User: The target is a DUF732 domain-containing protein from Mycobacterium sp. GA-1285.

Target sequence: MVCAVPAGADNQDQQFFRTLDSLGFVVSDPPLVVSQGHMICDEGLAHGVSWGEIHSQLLQWGYSHESASVIAIAAIETYCPAYQSVADQIAEGI

Starting nanobody, numbered sequentially: QVQLQESGGGLVQAGGSLRLSCAASGSISSISQAGWYRQAPGKQREFVAISMGDYTDYAGSVKGRFTISRDNAKNTVYLQMNSLEPEDTAVYYCNVLARFKEYWGQGTQVTVSA

Computed backbone of the complex, before any changes:
Amino acid sequence: MVCAVPAGADNQDQQFFRTLDSLGFVVSDPPLVVSQGHMICDEGLAHGVSWGEIHSQLLQWGYSHESASVIAIAAIETYCPAYQSVADQIAEGI
Amino acid sequence: QVQLQESGGGLVQAGGSLRLSCAASGSISSISQAGWYRQAPGKQREFVAISMGDYTDYAGSVKGRFTISRDNAKNTVYLQMNSLEPEDTAVYYCNVLARFKEYWGQGTQVTVSA
Repeated sequence: MVCAVPAGADNQDQQFFRTLDSLGFVVSDPPLVVSQGHMICDEGLAHGVSWGEIHSQLLQWGYSHESASVIAIAAIETYCPAYQSVADQIAEGI
Repeated sequence: QVQLQESGGGLVQAGGSLRLSCAASGSISSISQAGWYRQAPGKQREFVAISMGDYTDYAGSVKGRFTISRDNAKNTVYLQMNSLEPEDTAVYYCNVLARFKEYWGQGTQVTVSA
């Protein structure tokens, strides 16, 4: 049975989960993944933190190289689309 | 230069409580993630608690007894440890992220006597 998007998530977080699902990302801890997605934008890219630094931390959090790219692309497209050029770079390196 | 300093450790009898503090010195951006880890002699460092935005989680062995909290105005992280057991004896380390830069404290000893 496919799990529903968690109740109480705002529309943006629901879109984030739909994007992750479309990219084949399996979400095992939805609140953690949402927090990490927001951090990529709000604490990272919005403050000039490089993709390399963000990627390194994603690996330390336990993401694979591929899943790190997926969560970052989904976060950018959903939470900070002004940084789409970074998402394009990430997609090219997959 | 940023340094993290843990305090509040010490010797306590089983059943007792301690509150650990981890204060950042120097110029640091807002803390986005904070965590506590511990290492007993001869063992690997293990996860204790994490706080990331509204997300909080604990190791199963401390859940219900330990509480992580933060005071962002003071750039300080806390670990309230209740109902302490001899198995909680370890060096406790704080770990924070600010703007995706990782910082570790030097550790504070907690010893729980029977």

All structures and outcomes here come from computation, not experiment.

What does Q33F/M52W/F100W do to the nanobody?

Model: It is predicted to bind worse. Originally, Q33 in CDR1 hydrogen-bonds to target W61, M52 in CDR2 lies against target L32, S35, Q36, M39 and W61, and F100 in CDR3 nestles among target M39, I40, E43, G44, V49, I54, Q57 and W61. The variant has no reliable pose, perhaps because the larger rings crowd these sites. The starting design remains the parent sequence.

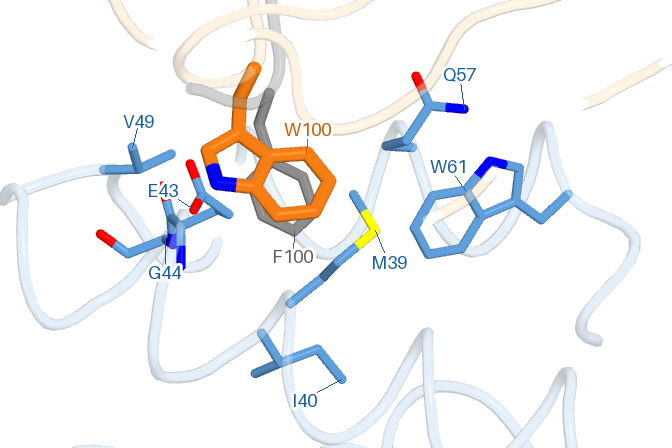
F100W overlaid on the parent's pose near target M39, I40 and W61, with old side chains gray, new ones orange and target residues blue. Dashes in these pictures mark polar contacts in a single prediction; only those that persist from model to model count as bonds in the text.

User: What about S32G, in CDR1?

Model: Predicted affinity is much higher, and this becomes the parent sequence. Serine rested against target E43, whereas glycine only grazes E43 and M39. The gains lie elsewhere: binder S30 and the backbone of R99 now hydrogen-bond to E43, and binder L97 reaches target M39. Removing the side chain may let the loops settle better around E43, outweighing the loss of R99's salt bridge to it and of Q33's packing on target W61.

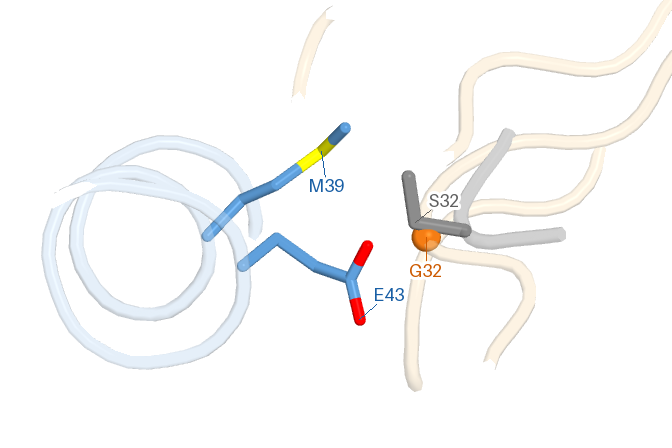
S32G beside target M39 and E43.

User: How does Y55I/R99Y fare?

Model: It is inferior by the score and is not kept. In CDR2, isoleucine still touches target P31 but loses tyrosine's hydrogen bond to D29 and its contact with L32. In CDR3, Y99 lies against target E43 and H47 without arginine's hydrogen bond to H47. Binder M52 also loses its backbone bond to target S35, and L97 its contact with M39. Either mutation could be responsible.

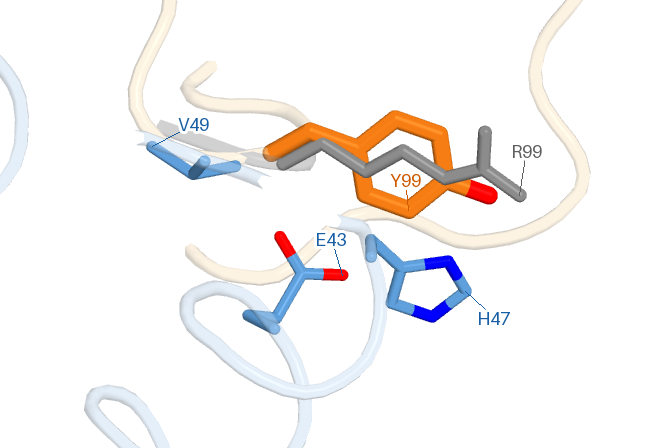
R99Y with target E43, H47 and V49.

User: And L97I/R99L, both in CDR3?

Model: The pair is predicted to be very harmful, so the parent sequence stays. L97 sat against target M39, Q57 and W61, while R99 hydrogen-bonded to target H47, which a leucine side chain cannot do. With no dependable pose, the new contacts are unknown.

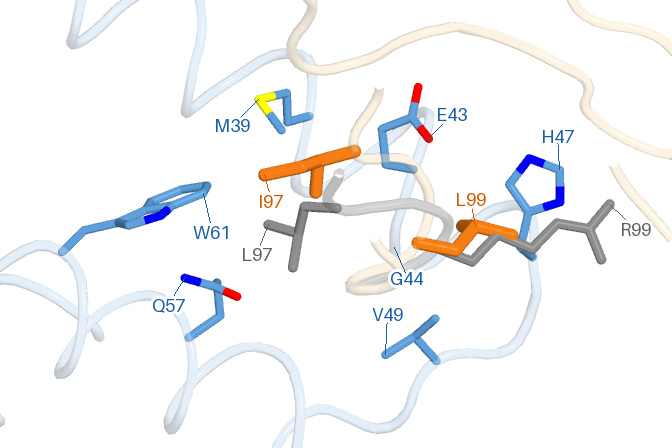
L97I/R99L near target M39, H47 and Q57.

User: What happens with L97W/F100H?

Model: Predicted affinity is far lower, and the variant is dropped. Its placement on the target is uncertain. Tryptophan may be too bulky for leucine's spot by target M39 and Q57, and histidine is more polar than the phenylalanine that suited target I40, V49 and I54.

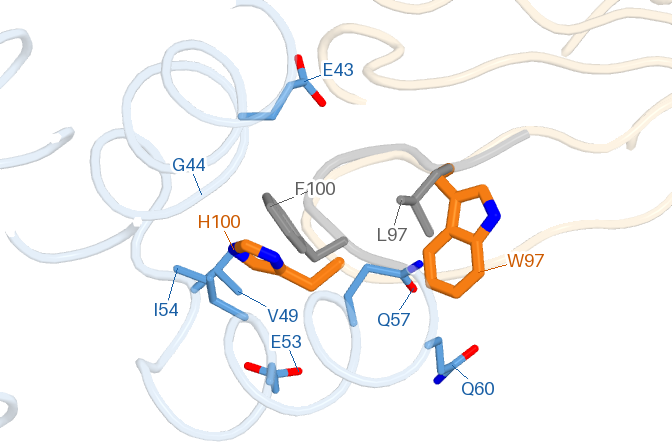
L97W/F100H overlaid on the parent's pose near target V49, I54 and Q57.

User: What does M52I/T56I/R99L give?

Model: This variant is predicted to bind much worse and is set aside. Binder M52 lay along target S35, Q36, M39 and W61, T56 in CDR2 had no stable contact, and R99 bonded to target H47. No convincing complex emerges to separate their effects, though R99L recurs from an earlier unfavorable variant.

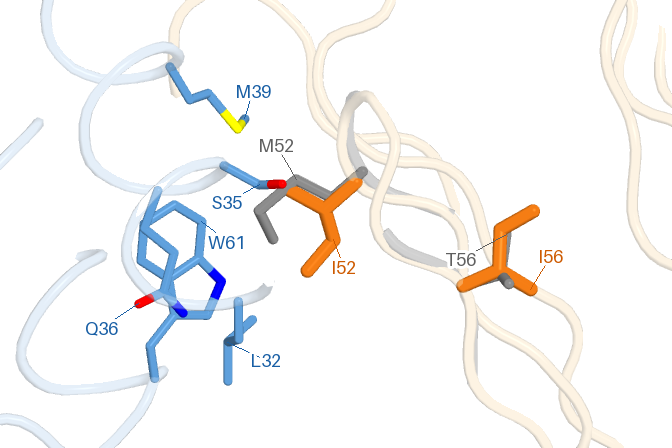
M52I and T56I overlaid on the parent's pose near target S35, M39 and W61.

User: What about R99L alone?

Model: It is predicted to be strongly deleterious and is not kept. By itself it leaves the pose unresolved, so it could account for both earlier results that included it. This parent sequence may depend on arginine's hydrogen bond to target H47.

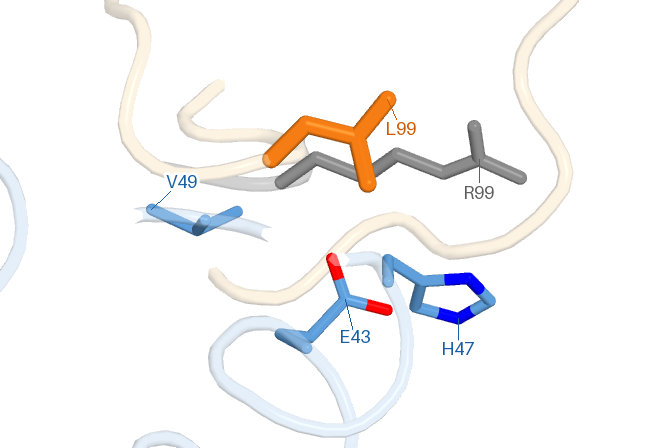
R99L overlaid on the parent's pose near target E43, H47 and V49.

User: How about S30K/A98G/F100D?

Model: By the score it is far inferior, and it is discarded without a trustworthy pose. In CDR1, S30 hydrogen-bonded to target E43, which A98 in CDR3 only brushed. Aspartate at binder position 100 would put a negative charge in a largely nonpolar site beside that glutamate, a plausible cost that is not isolated here.

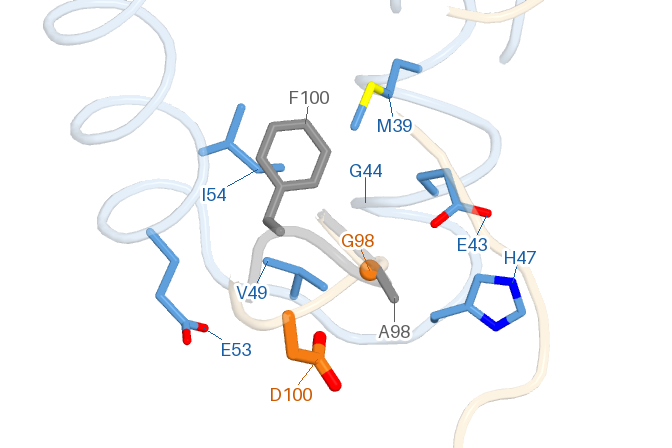
A98G and F100D overlaid on the parent's pose near target E43, V49 and I54.

User: What is the effect of I28V/S29T/M52I?

Model: It is predicted to be beneficial and becomes the parent sequence. In CDR1, position 28 makes no lasting contact before or after, while T29 newly grazes target H47. I52 keeps methionine's backbone bond and packing with target S35 but gives up Q36, M39 and W61. The backbone of binder G32 gains a hydrogen bond to target E43. That bond may help, but no single mutation can be credited.

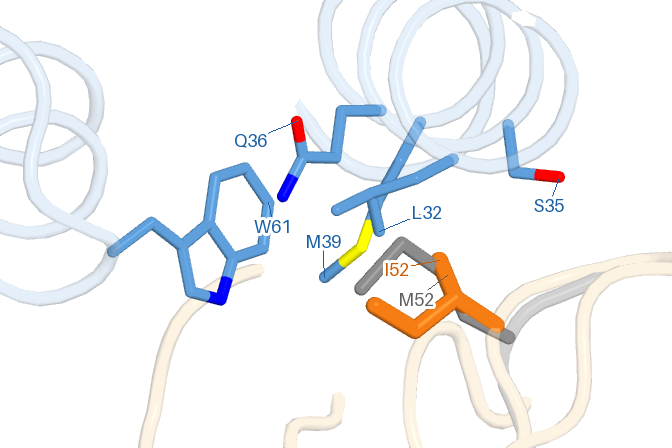
M52I with target S35, Q36, M39 and W61.

User: And G32D/F100M?

Model: A large drop in affinity is predicted, so neither is kept. No binding mode is clear. Aspartate would bring a like charge next to target E43, where glycine's backbone bonded, and flexible methionine may fill the site by target I40 and I54 less well than a flat ring.

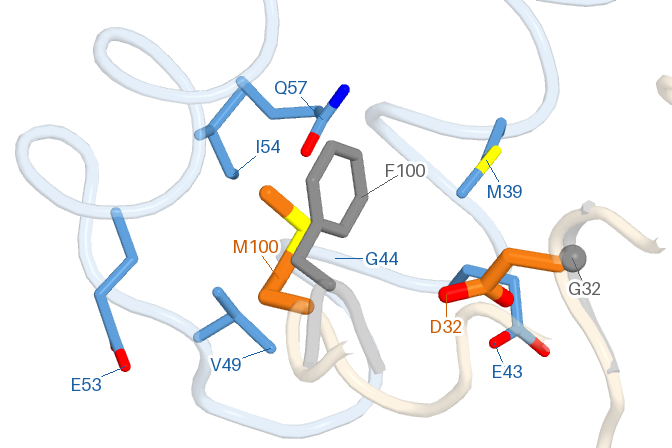
G32D/F100M overlaid on the parent's pose near target M39, E43 and I54.

User: What does S30F/F100T do?

Model: It is predicted to be very harmful and is dropped. The pose is undetermined, but phenylalanine lacks the hydroxyl that S30 offered target E43, and threonine is probably too small to span from target M39 to V49 as F100 did.

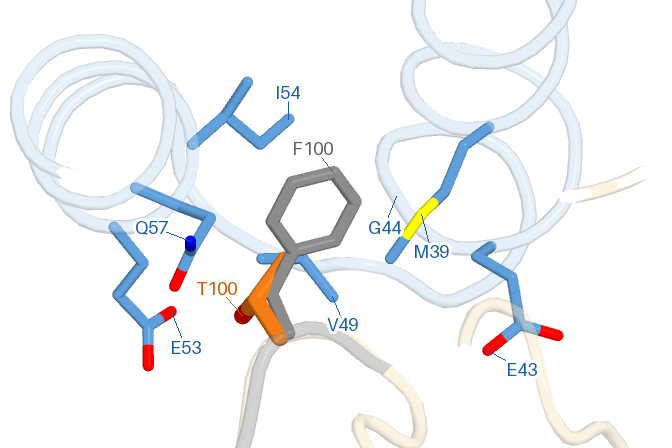
F100T overlaid on the parent's pose near target M39, V49 and I54.

User: How does S30T/G32A/L97G compare?

Model: It is far inferior by the score, leaving the parent sequence in place. There is no reliable complex to inspect. Both CDR1 mutations add a methyl group where the loop hydrogen-bonded to target E43, and G97 removes the side chain that met target M39 and Q57. Crowding or lost packing could explain it.

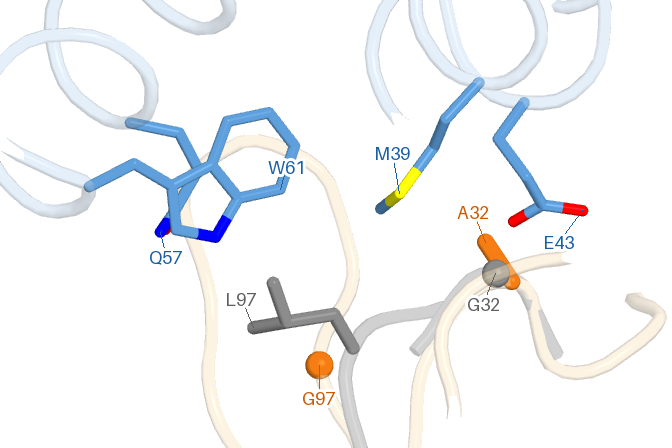
G32A and L97G overlaid on the parent's pose near target M39, E43 and Q57.

User: What about L97I/R99L/E102S?

Model: It is predicted to be neutral, and the parent sequence stays. I97 touches target M39 and Q57 as leucine did. L99 keeps the backbone bond to target E43 and the contact with H47, and adds packing on E43. CDR3 position 102 has no steady contact either way, and binder F100 loses target W61. R99 no longer hydrogen-bonds to H47 in this parent sequence, which may be why leucine is now tolerated, though E102S could contribute.

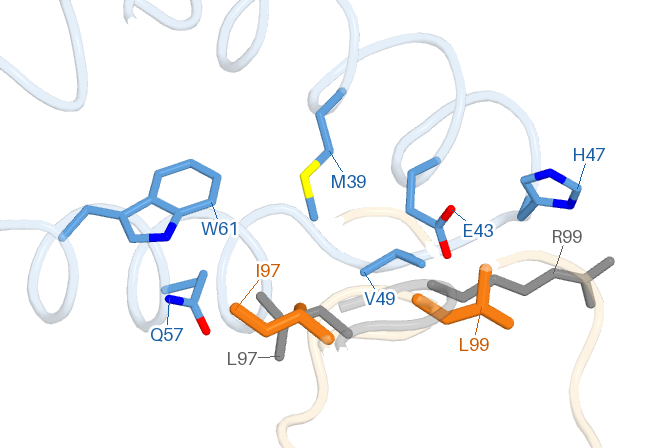
L97I and R99L with target M39, E43, H47 and Q57.

User: And T29V/L97F?

Model: Much worse binding is predicted, with no settled pose, and the pair is not kept. T29 only skimmed target H47, whereas L97 pressed against target M39 and Q57. A ring may fit poorly there, as with L97W, but the loss of threonine's hydroxyl could also matter.

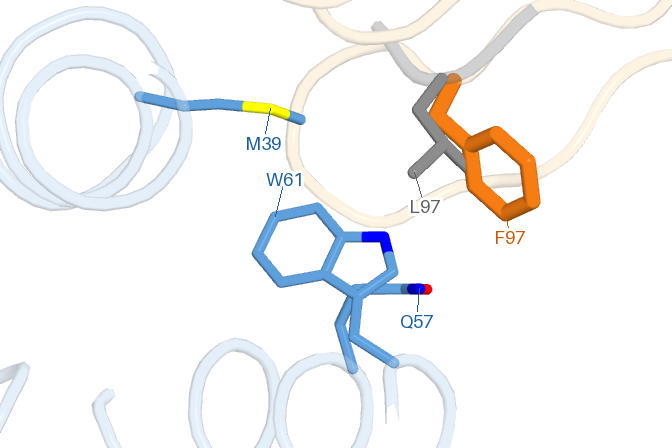
L97F overlaid on the parent's pose near target M39, Q57 and W61.

User: What comes of G32Y/L97Y?

Model: Predicted affinity falls sharply, and the variant is discarded. Its pose is unclear. Large rings replace the glycine bonded to target E43 and the leucine against target M39 and Q57, so crowding is a reasonable guess.

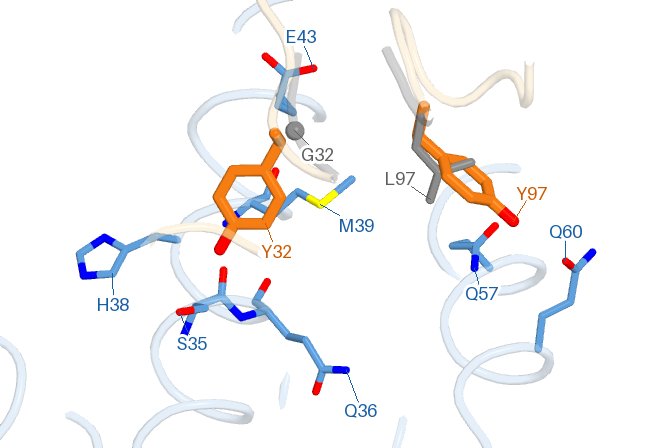
G32Y/L97Y overlaid on the parent's pose near target M39, E43 and Q57.

User: How does A98V/R99L fare?

Model: It is superior by the score and becomes the parent sequence. V98 loses alanine's faint touch on target E43. L99 keeps the contact with target H47 and adds V49, a nonpolar partner suited to leucine. However, the backbone bonds from binder positions 32 and 99 to E43 disappear, as does F100's contact with target W61. The contacts only partly explain the gain, and neither mutation is isolated in this background.

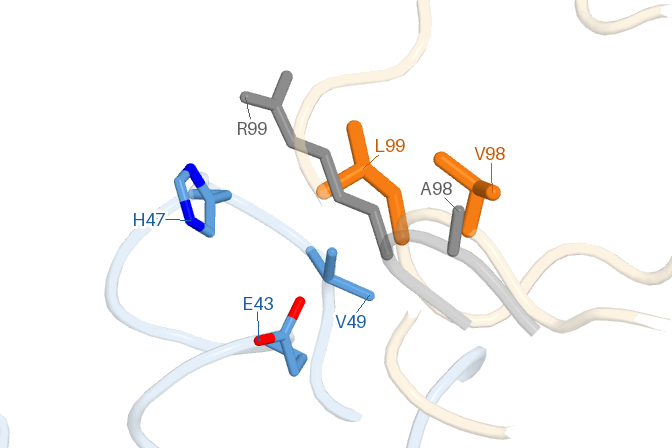
A98V/R99L with target E43, H47 and V49.

User: What about Y55P?

Model: It is predicted to be strongly deleterious and is not adopted. Proline still meets target P31 and L32 and adds S35, but loses tyrosine's hydrogen bond to D29. Binder I52 shifts its packing from target S35 to L32, and L97 loses M39, while L99 gains E43 and F100 regains W61. Y55I also lost the D29 bond, suggesting that it matters, although proline may distort CDR2 too.

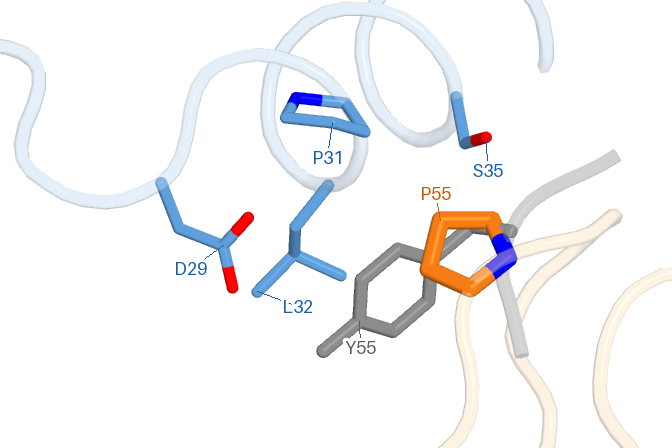
Y55P with target D29, P31, L32 and S35.

User: And I31N/F100K?

Model: It is predicted to bind far worse and is dropped, with no credible pose. I31 in CDR1 only grazed target E43, though it might support the loop. Lysine would replace the F100 ring with a charged chain, probably a poor match for target M39, I40, V49 and I54.

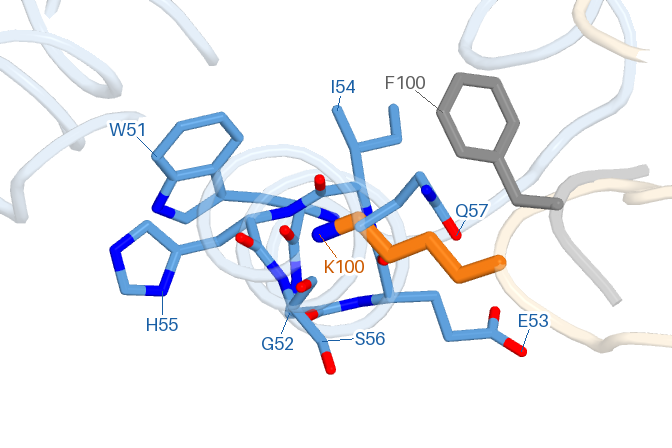
F100K overlaid on the parent's pose near target E53, I54 and Q57.

User: Which design is best overall?

Model: The one carrying I28V/S29T/S32G/M52I/A98V/R99L is predicted to bind far better than the starting nanobody, with a confidently modelled interface.

Final sequence: QVQLQESGGGLVQAGGSLRLSCAASGSVTSIGQAGWYRQAPGKQREFVAISIGDYTDYAGSVKGRFTISRDNAKNTVYLQMNSLEPEDTAVYYCNVLVLFKEYWGQGTQVTVSA

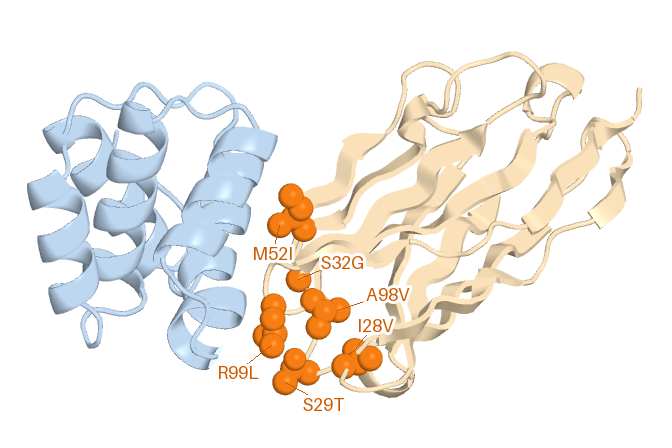
The final complex, with the target pale blue, the binder pale orange and side chains that differ from the start as orange spheres.

User: What does this target want from a binder?

Model: The predictions favor nonpolar packing on its helices, supported by well-placed polar bonds. Binder F100 sits centrally among target M39, I40, E43, G44, V49, I54 and Q57. Every variant replacing it scores worse, though each carries other mutations. Binder position 97 suits leucine, or possibly isoleucine, against target M39 and Q57. L99 fits target H47 and V49, but is tolerated only in the later backgrounds.

Around this core, the favored design has glycine at binder position 32, S30 hydrogen-bonding to target E43, and Q33 bonding to target W61 while touching M39. Binder I52 meets target S35 and W61, Y55 bonds to target D29 while covering P31 and L32, and K101 forms a salt bridge with target E53.

The predictions argue against losing Y55 or adding a side chain at binder position 32 and, less directly, against rings or glycine at 97 and small, polar or charged replacements for F100.